# Tuning a minibinder against a Streptomyces DUF2399 protein

The target is a DUF2399 domain-containing protein from Streptomyces.

Target sequence: MVLGQPSAAAHTLLRHLHEDGARLLYHGDFDWGGLRIATVLLRSVPWHPWRYTATDYRAVAAANPSLPPLTGTPTEAPWDPALAPALTELGVRVEEETVLDLLLADLA

Starting binder: RRFFLAVEFTPPASGPRRRFLLEFEAESADGSSLELDIKLLKGGKYEDARSYKVKSAEELEQFVKFVLEIYKKRRKQ

The two are predicted to dock like this:
Amino acid sequence: MVLGQPSAAAHTLLRHLHEDGARLLYHGDFDWGGLRIATVLLRSVPWHPWRYTATDYRAVAAANPSLPPLTGTPTEAPWDPALAPALTELGVRVEEETVLDLLLADLA
Amino acid sequence: RRFFLAVEFTPPASGPRRRFLLEFEAESADGSSLELDIKLLKGGKYEDARSYKVKSAEELEQFVKFVLEIYKKRRKQ
């Protein structure tokens, strides 16, 4: 193990869970960095979007008028081709704290 | 920067689907170490919470074993 590989533990764990039959539901930040991280992980382990589509993004943005501006280099979202266009159109980012209560309610 | 995974599974006896939450902090500020913050949720409360600074292959193996033991325990319920 080389210490400069910060995602190795996550990939190893998730791959083991998937091989043991777990279904993985993923939620990350709605910003370009978040999409990039999610895309890298998808190449290594199959996961399904958990409130992580263009429809989800638009709903959160509509409910939260004071979100910070989106910055950085655009990227695509292989799990939903409408997501990157939605990010470009609305131009706001959504951090995980904004949706955490919704995610926790799903698990109740 | 954080990301969340719900781990969903069906118990072997065809019981209801179950889920628990993993919360990952995937970056250190300088990239010199990995900090993982694994939180296992049931009913909106953090259970079996563990934070790891993974700096060696041994720590990674211990961490993976810990989470898999929790998963197998919950799968059995």
């Amino acid at each position: 193990m080389v210490l400069g590989q910060p995602s190795a533990a996550a990939h190893t764990l998730l791959r083991h869970l998937h091989e043991d039959g777990a279904r993985l539901l993923y939620h990350g930040d709605f910003d370009w960095g978040g999409l990039r991280i999610a895309t890298v992980l998808l190449r290594s382990v199959p996961w399904h979007p958990w409130r992580y589509t263009a429809t989800d993004y638009r709903a959160v943005a509509a409910a939260n008028p004071s979100l910070p501006p989106l910055t950085g280099t655009p990227t695509e979202a292989p799990w939903d081709p409408a997501l990157a266009p939605a990010l470009t159109e609305l131009g706001v980012r959504v951090e995980e704290e904004t949706v955490l209560d919704l995610l926790l309610a799903d698990l109740a | 920067r954080r990301f969340f995974l719900a781990v969903e599974f069906t118990p072997p006896a065809s019981g209801p689907r179950r889920r628990f939450l993993l919360e990952f902090e995937a970056e250190s500020a300088d990239g010199s170490s990995l900090e993982l913050d694994i939180k296992l949720l049931k009913g909106g409360k953090y259970e079996d919470a563990r934070s790891y600074k993974v700096k060696s292959a041994e720590e990674l193996e211990q961490f993976v074993k810990f989470v898999l033991e929790i998963y197998k325990k919950r799968r059995k319920q």

Every structure and every effect on binding described here comes from computation, not experiment.

## Round 1: A26P/F63Y

Q: Is A26P/F63Y likely to harm binding?

A: Yes, it is predicted to be harmful. The binder's loop residue A26 has no stable target contact, and its helix residue F63 only grazes target L13. The mutant cannot be placed reliably on the target, which those sparse contacts do not explain. The starting design remains the current lead.

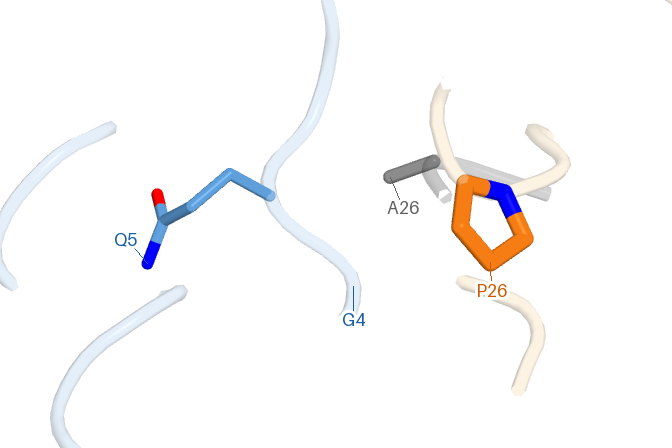
A26P near target G4 and Q5, with the old side chain gray, the new one orange and target residues blue. Each close-up shows one of several predicted models, with close polar atoms joined by dashes; only those that persist from model to model count as bonds in the text.

## Round 2: L36F/Y71S

Q: Is L36F/Y71S likely to reinforce the interaction?

A: No, predicted binding is about the same. On the binder's helix, serine gives up Y71's packing against target L17, D20 and A22 and its hydrogen bond to the D20 backbone. On the third strand, F36 reaches target A9 and L13, where leucine had no lasting contact. Gains may offset losses, and neither mutation is kept.

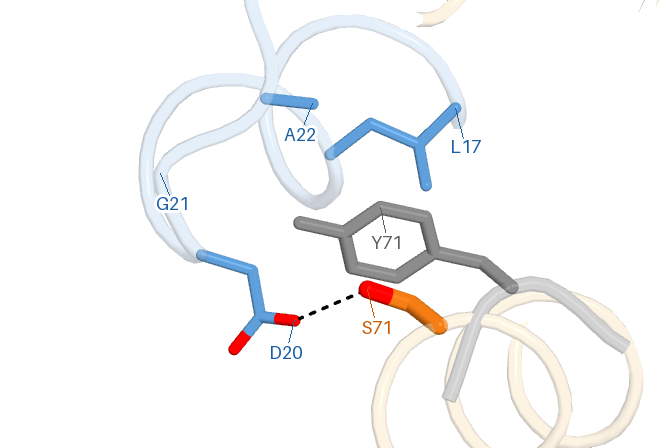
Y71S beside target L17, D20, G21 and A22.

## Round 3: A6Y/L60W

Q: Is the A6Y/L60W variant expected to keep, gain or lose binding?

A: It is expected to lose binding. A6, on the binder's first strand, pairs backbones with target L25 and nestles against L25 and W50, while helix residue L60 touches target A9. No reliable bound structure emerges, so the pair is dropped. Either large ring may fit poorly.

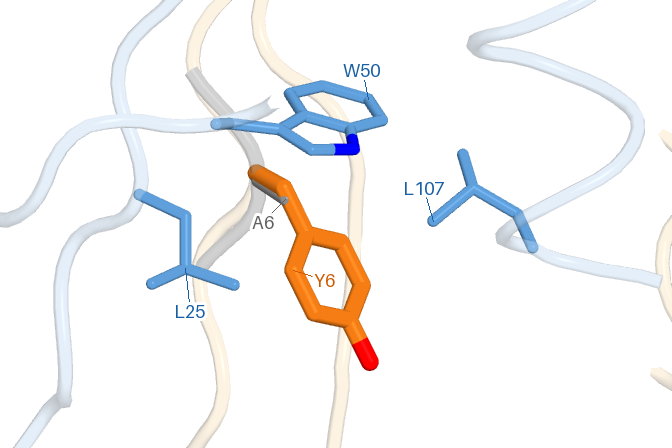
A6Y with target L25, W50 and L107.

## Round 4: R1Q/L22Y

Q: Is R1Q/L22Y likely to hurt binding?

A: No, the predicted effect is neutral. Uncharged glutamine loses R1's salt bridges to target D29 and D31 but still touches I37. Tyrosine loses L22's faint contacts with target L13, L14 and L17. Binder F3 picks up target A10 and L14, perhaps compensating. The current lead stays.

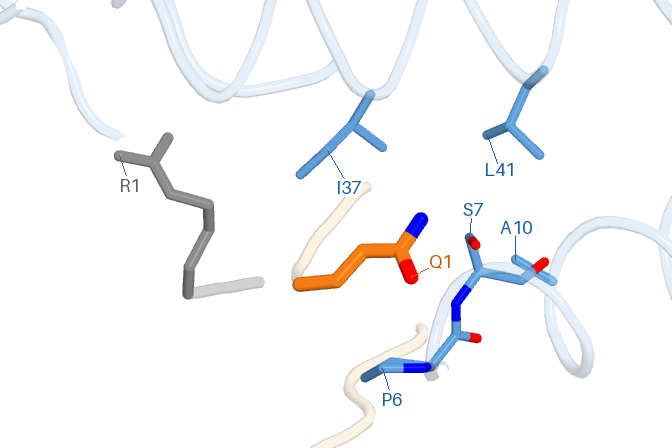
R1Q near target P6, S7, A10, I37 and L41, with the old binder overlaid on the new pose.

## Round 5: R1M/K55S

Q: Should we expect R1M/K55S to strengthen the interaction?

A: No, it is predicted to weaken it. Methionine cannot form R1's salt bridges to target D29 and D31, and binder loop residue K55 has no regular partner to lose. The mutant has no dependable placement and is discarded. Since glutamine was tolerated at position 1, lost salt bridges alone seem an incomplete explanation.

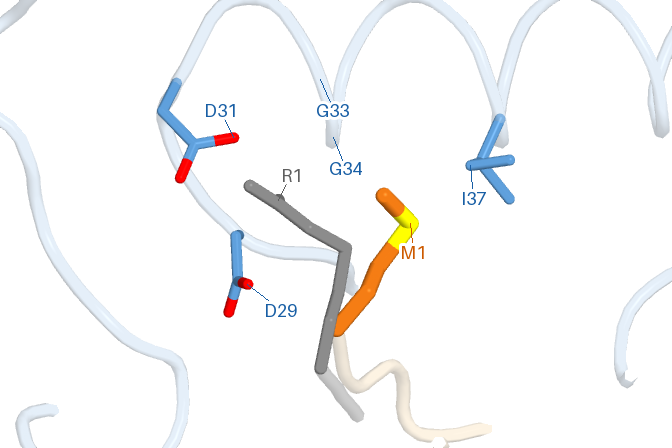
R1M with target D29, D31, G33, G34 and I37.

## Round 6: A6I/R19F

Q: Would A6I/R19F keep, gain or lose binding?

A: The prediction is a loss. R19, on the binder's second strand, lies against target L107 and hydrogen-bonds to the D106 backbone, a bond phenylalanine's side chain cannot make. Isoleucine at position 6 branches close to the backbone and may sit awkwardly by target L25 and W50. Without a trustworthy complex, these remain guesses. Neither mutation is kept.

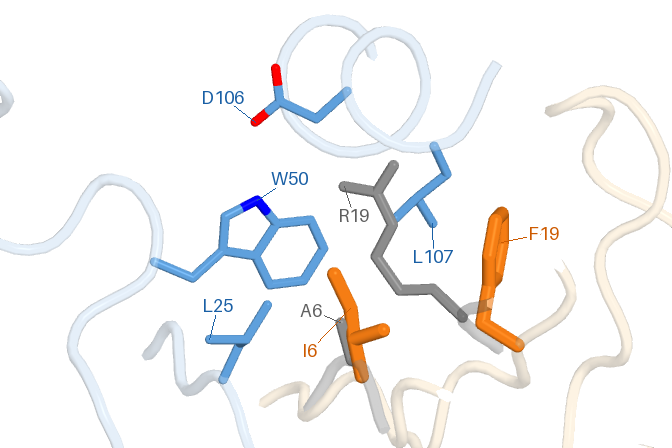
A6I/R19F with target L25, W50, D106 and L107.

## Round 7: A6E/G31I

Q: Is A6E/G31I likely to be detrimental?

A: Yes, predicted binding worsens. Glutamate puts a charge where binder A6 meets the hydrophobic target residues L25 and W50, and burying it could be costly. Binder G31 sits in a loop without lasting target contact. The mutant's binding position is uncertain, and the starting design still leads.

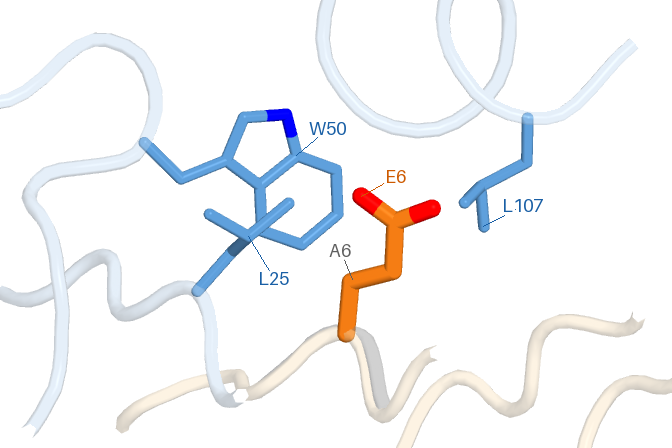
A6E beside target L25, W50 and L107.

## Round 8: L5V/L41Y

Q: Is the interaction likely to be reinforced by L5V/L41Y?

A: Yes, it is predicted to be reinforced. On the binder's first strand, valine keeps L5's contacts with target L14 and L24 but lets go of Y26. On the third, tyrosine retains the leucine's contact with target L107 and adds L104. Valine's preference for strands or tyrosine's broader surface could be responsible. Both enter the current lead.

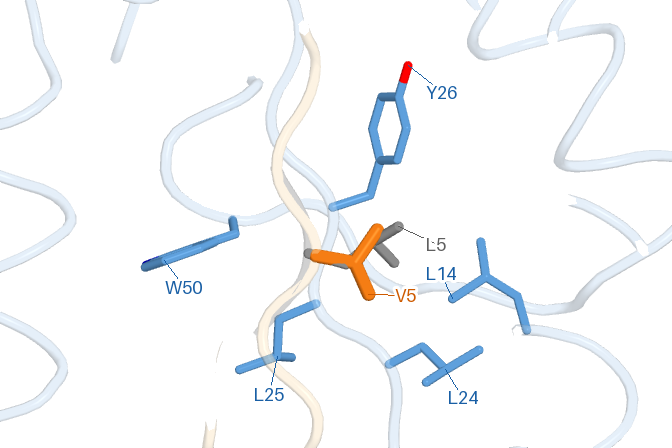
L5V among target L14, L24, L25, Y26 and W50.

## Round 9: G31I/F63W

Q: Is G31I/F63W expected to keep, gain or lose binding?

A: It is expected to keep it. Binder position 31 forms no stable contact as either residue, and tryptophan gives up only F63's light touch on target L13. Neither is adopted. The tolerance of G31I here points to A6E as the likelier problem in round 7.

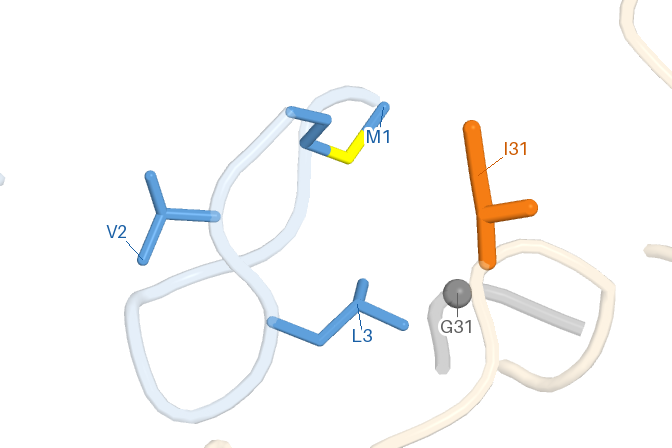
G31I near target M1, V2 and L3.

## Round 10: A6L/L34M

Q: Is A6L/L34M likely to harm binding?

A: No, it is predicted to help. Binder L6 preserves alanine's backbone pairing and its packing with target L25 and W50, and extends to L107. Methionine shifts binder loop position 34 from target A9 to P6 and S7. Both are carried forward, and their contributions cannot be separated.

Position 6 evidently has room for more than alanine. Leucine's shape and hydrophobicity may suit it better than tyrosine, isoleucine or glutamate, though each of those came with a second mutation.

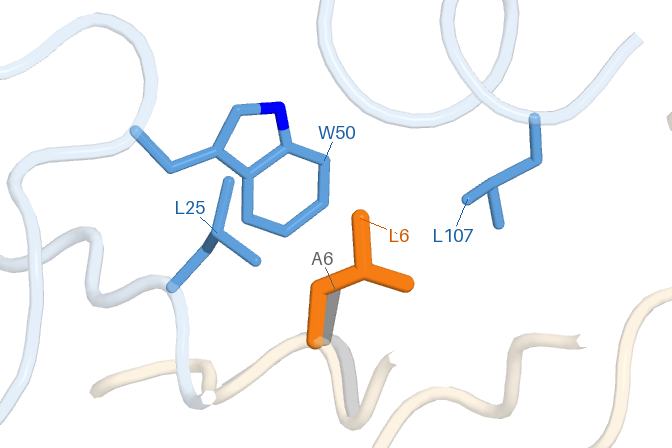
A6L with target L25, W50 and L107.

## Round 11: F24H/R75L

Q: Is F24H/R75L likely to strengthen the interaction?

A: No, the modelled interaction weakens. F24, on the binder's second strand, covers target A10, L13 and L14. Histidine keeps A10 and hydrogen-bonds to target S7, but leaves both leucines, plausibly a poor trade on a hydrophobic surface. R75L also removes a hydrogen bond to the target's D20 backbone. The pair is dropped.

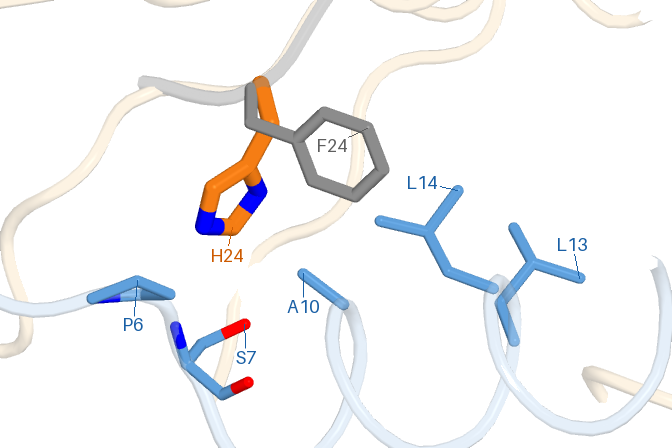
F24H with target P6, S7, A10, L13 and L14.

## Round 12: S32L/L60V

Q: Should S32L/L60V keep, gain or lose binding?

A: A large gain is predicted. On the binder's helix, V60 keeps L60's contacts with target A9 and T12 and adds L13. In the loop, L32 just brushes target A8, where serine had no stable contact.

Binder S28 and R19 gain hydrogen bonds to the backbones of target Q5 and A108, respectively, and binder F9 reaches target G21. The benefit may therefore come from the binder settling differently. Both mutations join the current lead.

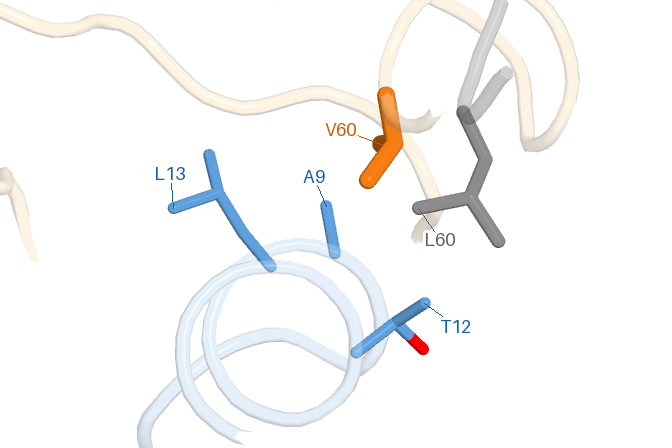
L60V with target A9, T12 and L13, the old binder overlaid on the new pose.

## Round 13: E47V/V60G

Q: Is E47V/V60G likely to hurt binding?

A: Yes, the predicted harm is large. Binder position 47 has no persistent contact before or after. Glycine, however, reduces V60's packing against target A9, T12 and L13 to a glancing touch on A9, and binder S33 loses its backbone bond to target A8. V60G is the likelier cause, since glycine removes the side chain and tends to destabilize helices. The current lead stands.

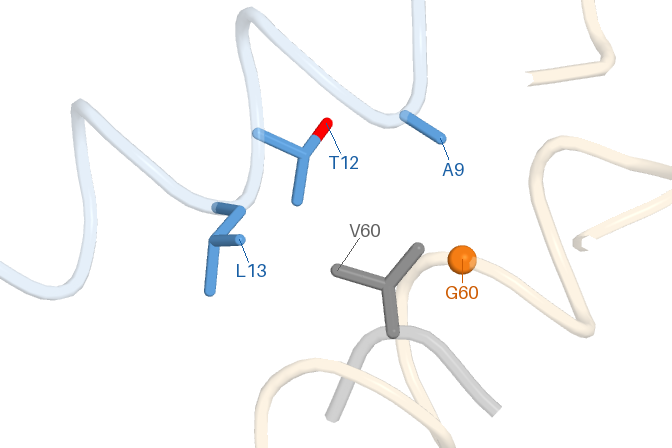
V60G beside target A9, T12 and L13.

## Round 14: A29D/V64A

Q: Is A29D/V64A likely to reinforce the interaction?

A: No, it is predicted to change little. Binder loop position 29 skims target V2, L3 and Q5 either way. On the helix, alanine keeps V64's contact with target H16 but loses L13, apparently at little cost. Neither mutation is kept.

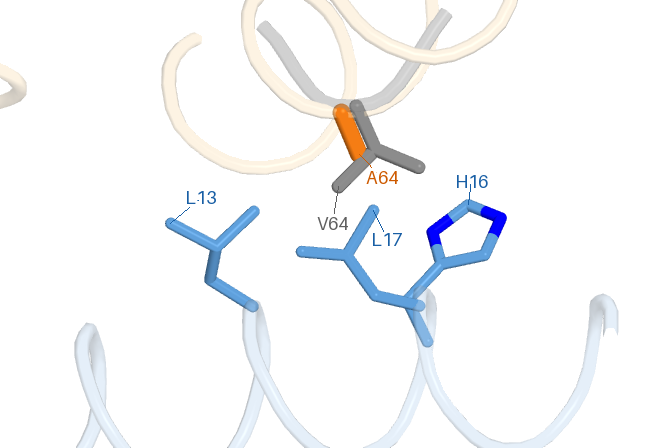
V64A with target L13, H16 and L17.

## Round 15: V7L/F9K

Q: Is V7L/F9K expected to keep, gain or lose binding?

A: It is expected to lose binding. Binder V7 touches target L17 and L24, whereas leucine holds only L17. Lysine gives up F9's packing against target G21 and A22, and binder R19 loses hydrogen bonds to the target's C-terminal backbone. Either mutation could loosen the fit, and both are discarded.

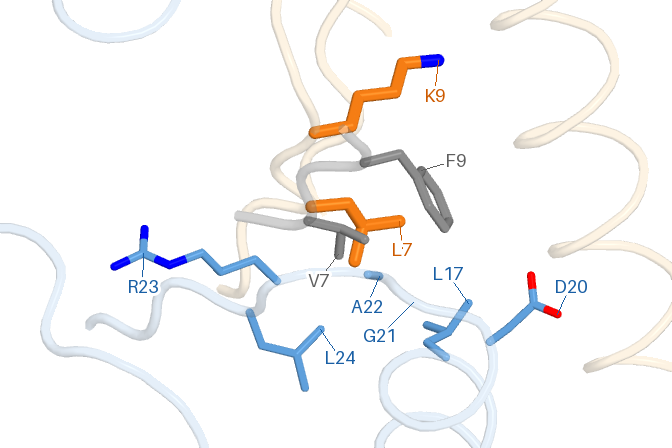
V7L/F9K with target L17 and D20 through L24.

## Round 16: F3E/L68F

Q: Is F3E/L68F likely to be harmful?

A: No, predicted binding is about the same. Glutamate keeps F3's contact with target Y26 but loses I37 and L41, while phenylalanine loses L68's contacts with target L17 and D20. New contacts, including binder V5 with target Y26 and binder L22 with target L13, may compensate. The current lead is unchanged.

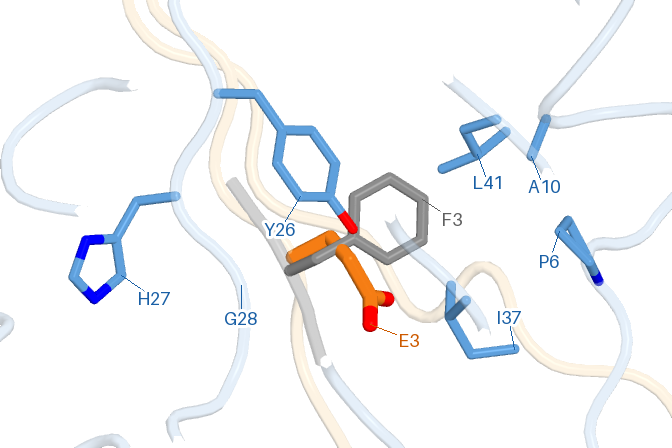
F3E with nearby target residues including Y26, I37 and L41.

## What this target wants

The best design carries L5V/A6L/S32L/L34M/L41Y/L60V and is predicted to bind far better than the start.

Final binder: RRFFVLVEFTPPASGPRRRFLLEFEAESADGLSMELDIKLYKGGKYEDARSYKVKSAEEVEQFVKFVLEIYKKRRKQ

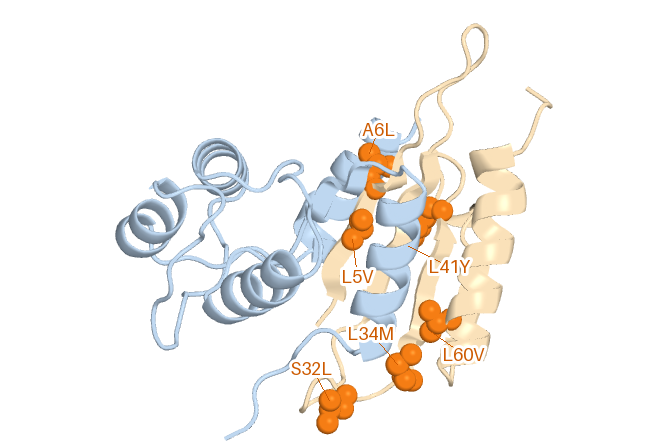
The final complex, with the target pale blue, the binder pale orange and mutated side chains as orange spheres.

The predictions favor a binder strand that pairs with the target's own, with binder positions 4, 6 and 8 bonding to the backbones of target H27, L25 and R23. Hydrophobic side chains flank this pairing: valines at 5 and 7 face target L14, L17 and L24, leucine at 6 meets L25 and W50, and phenylalanine at 9 covers G21 and A22.

Against the target helix bearing A9, L13 and L14, they favor nonpolar packing from binder F24 and a compact V60, with backbone hydrogen bonds from the nearby loop. Near the target's C-terminus, binder Y41 supplies an aromatic surface and R19 bonds to the backbone. Binder R1 and R2 meet acidic target residues, although R1's salt bridges appear dispensable.

The changes to avoid, each seen only in a paired mutation, are glycine at binder position 60, tyrosine, isoleucine or glutamate at 6, polar replacements for F9 or F24, and phenylalanine at 19. Positions 3, 64, 68 and 71 look more forgiving.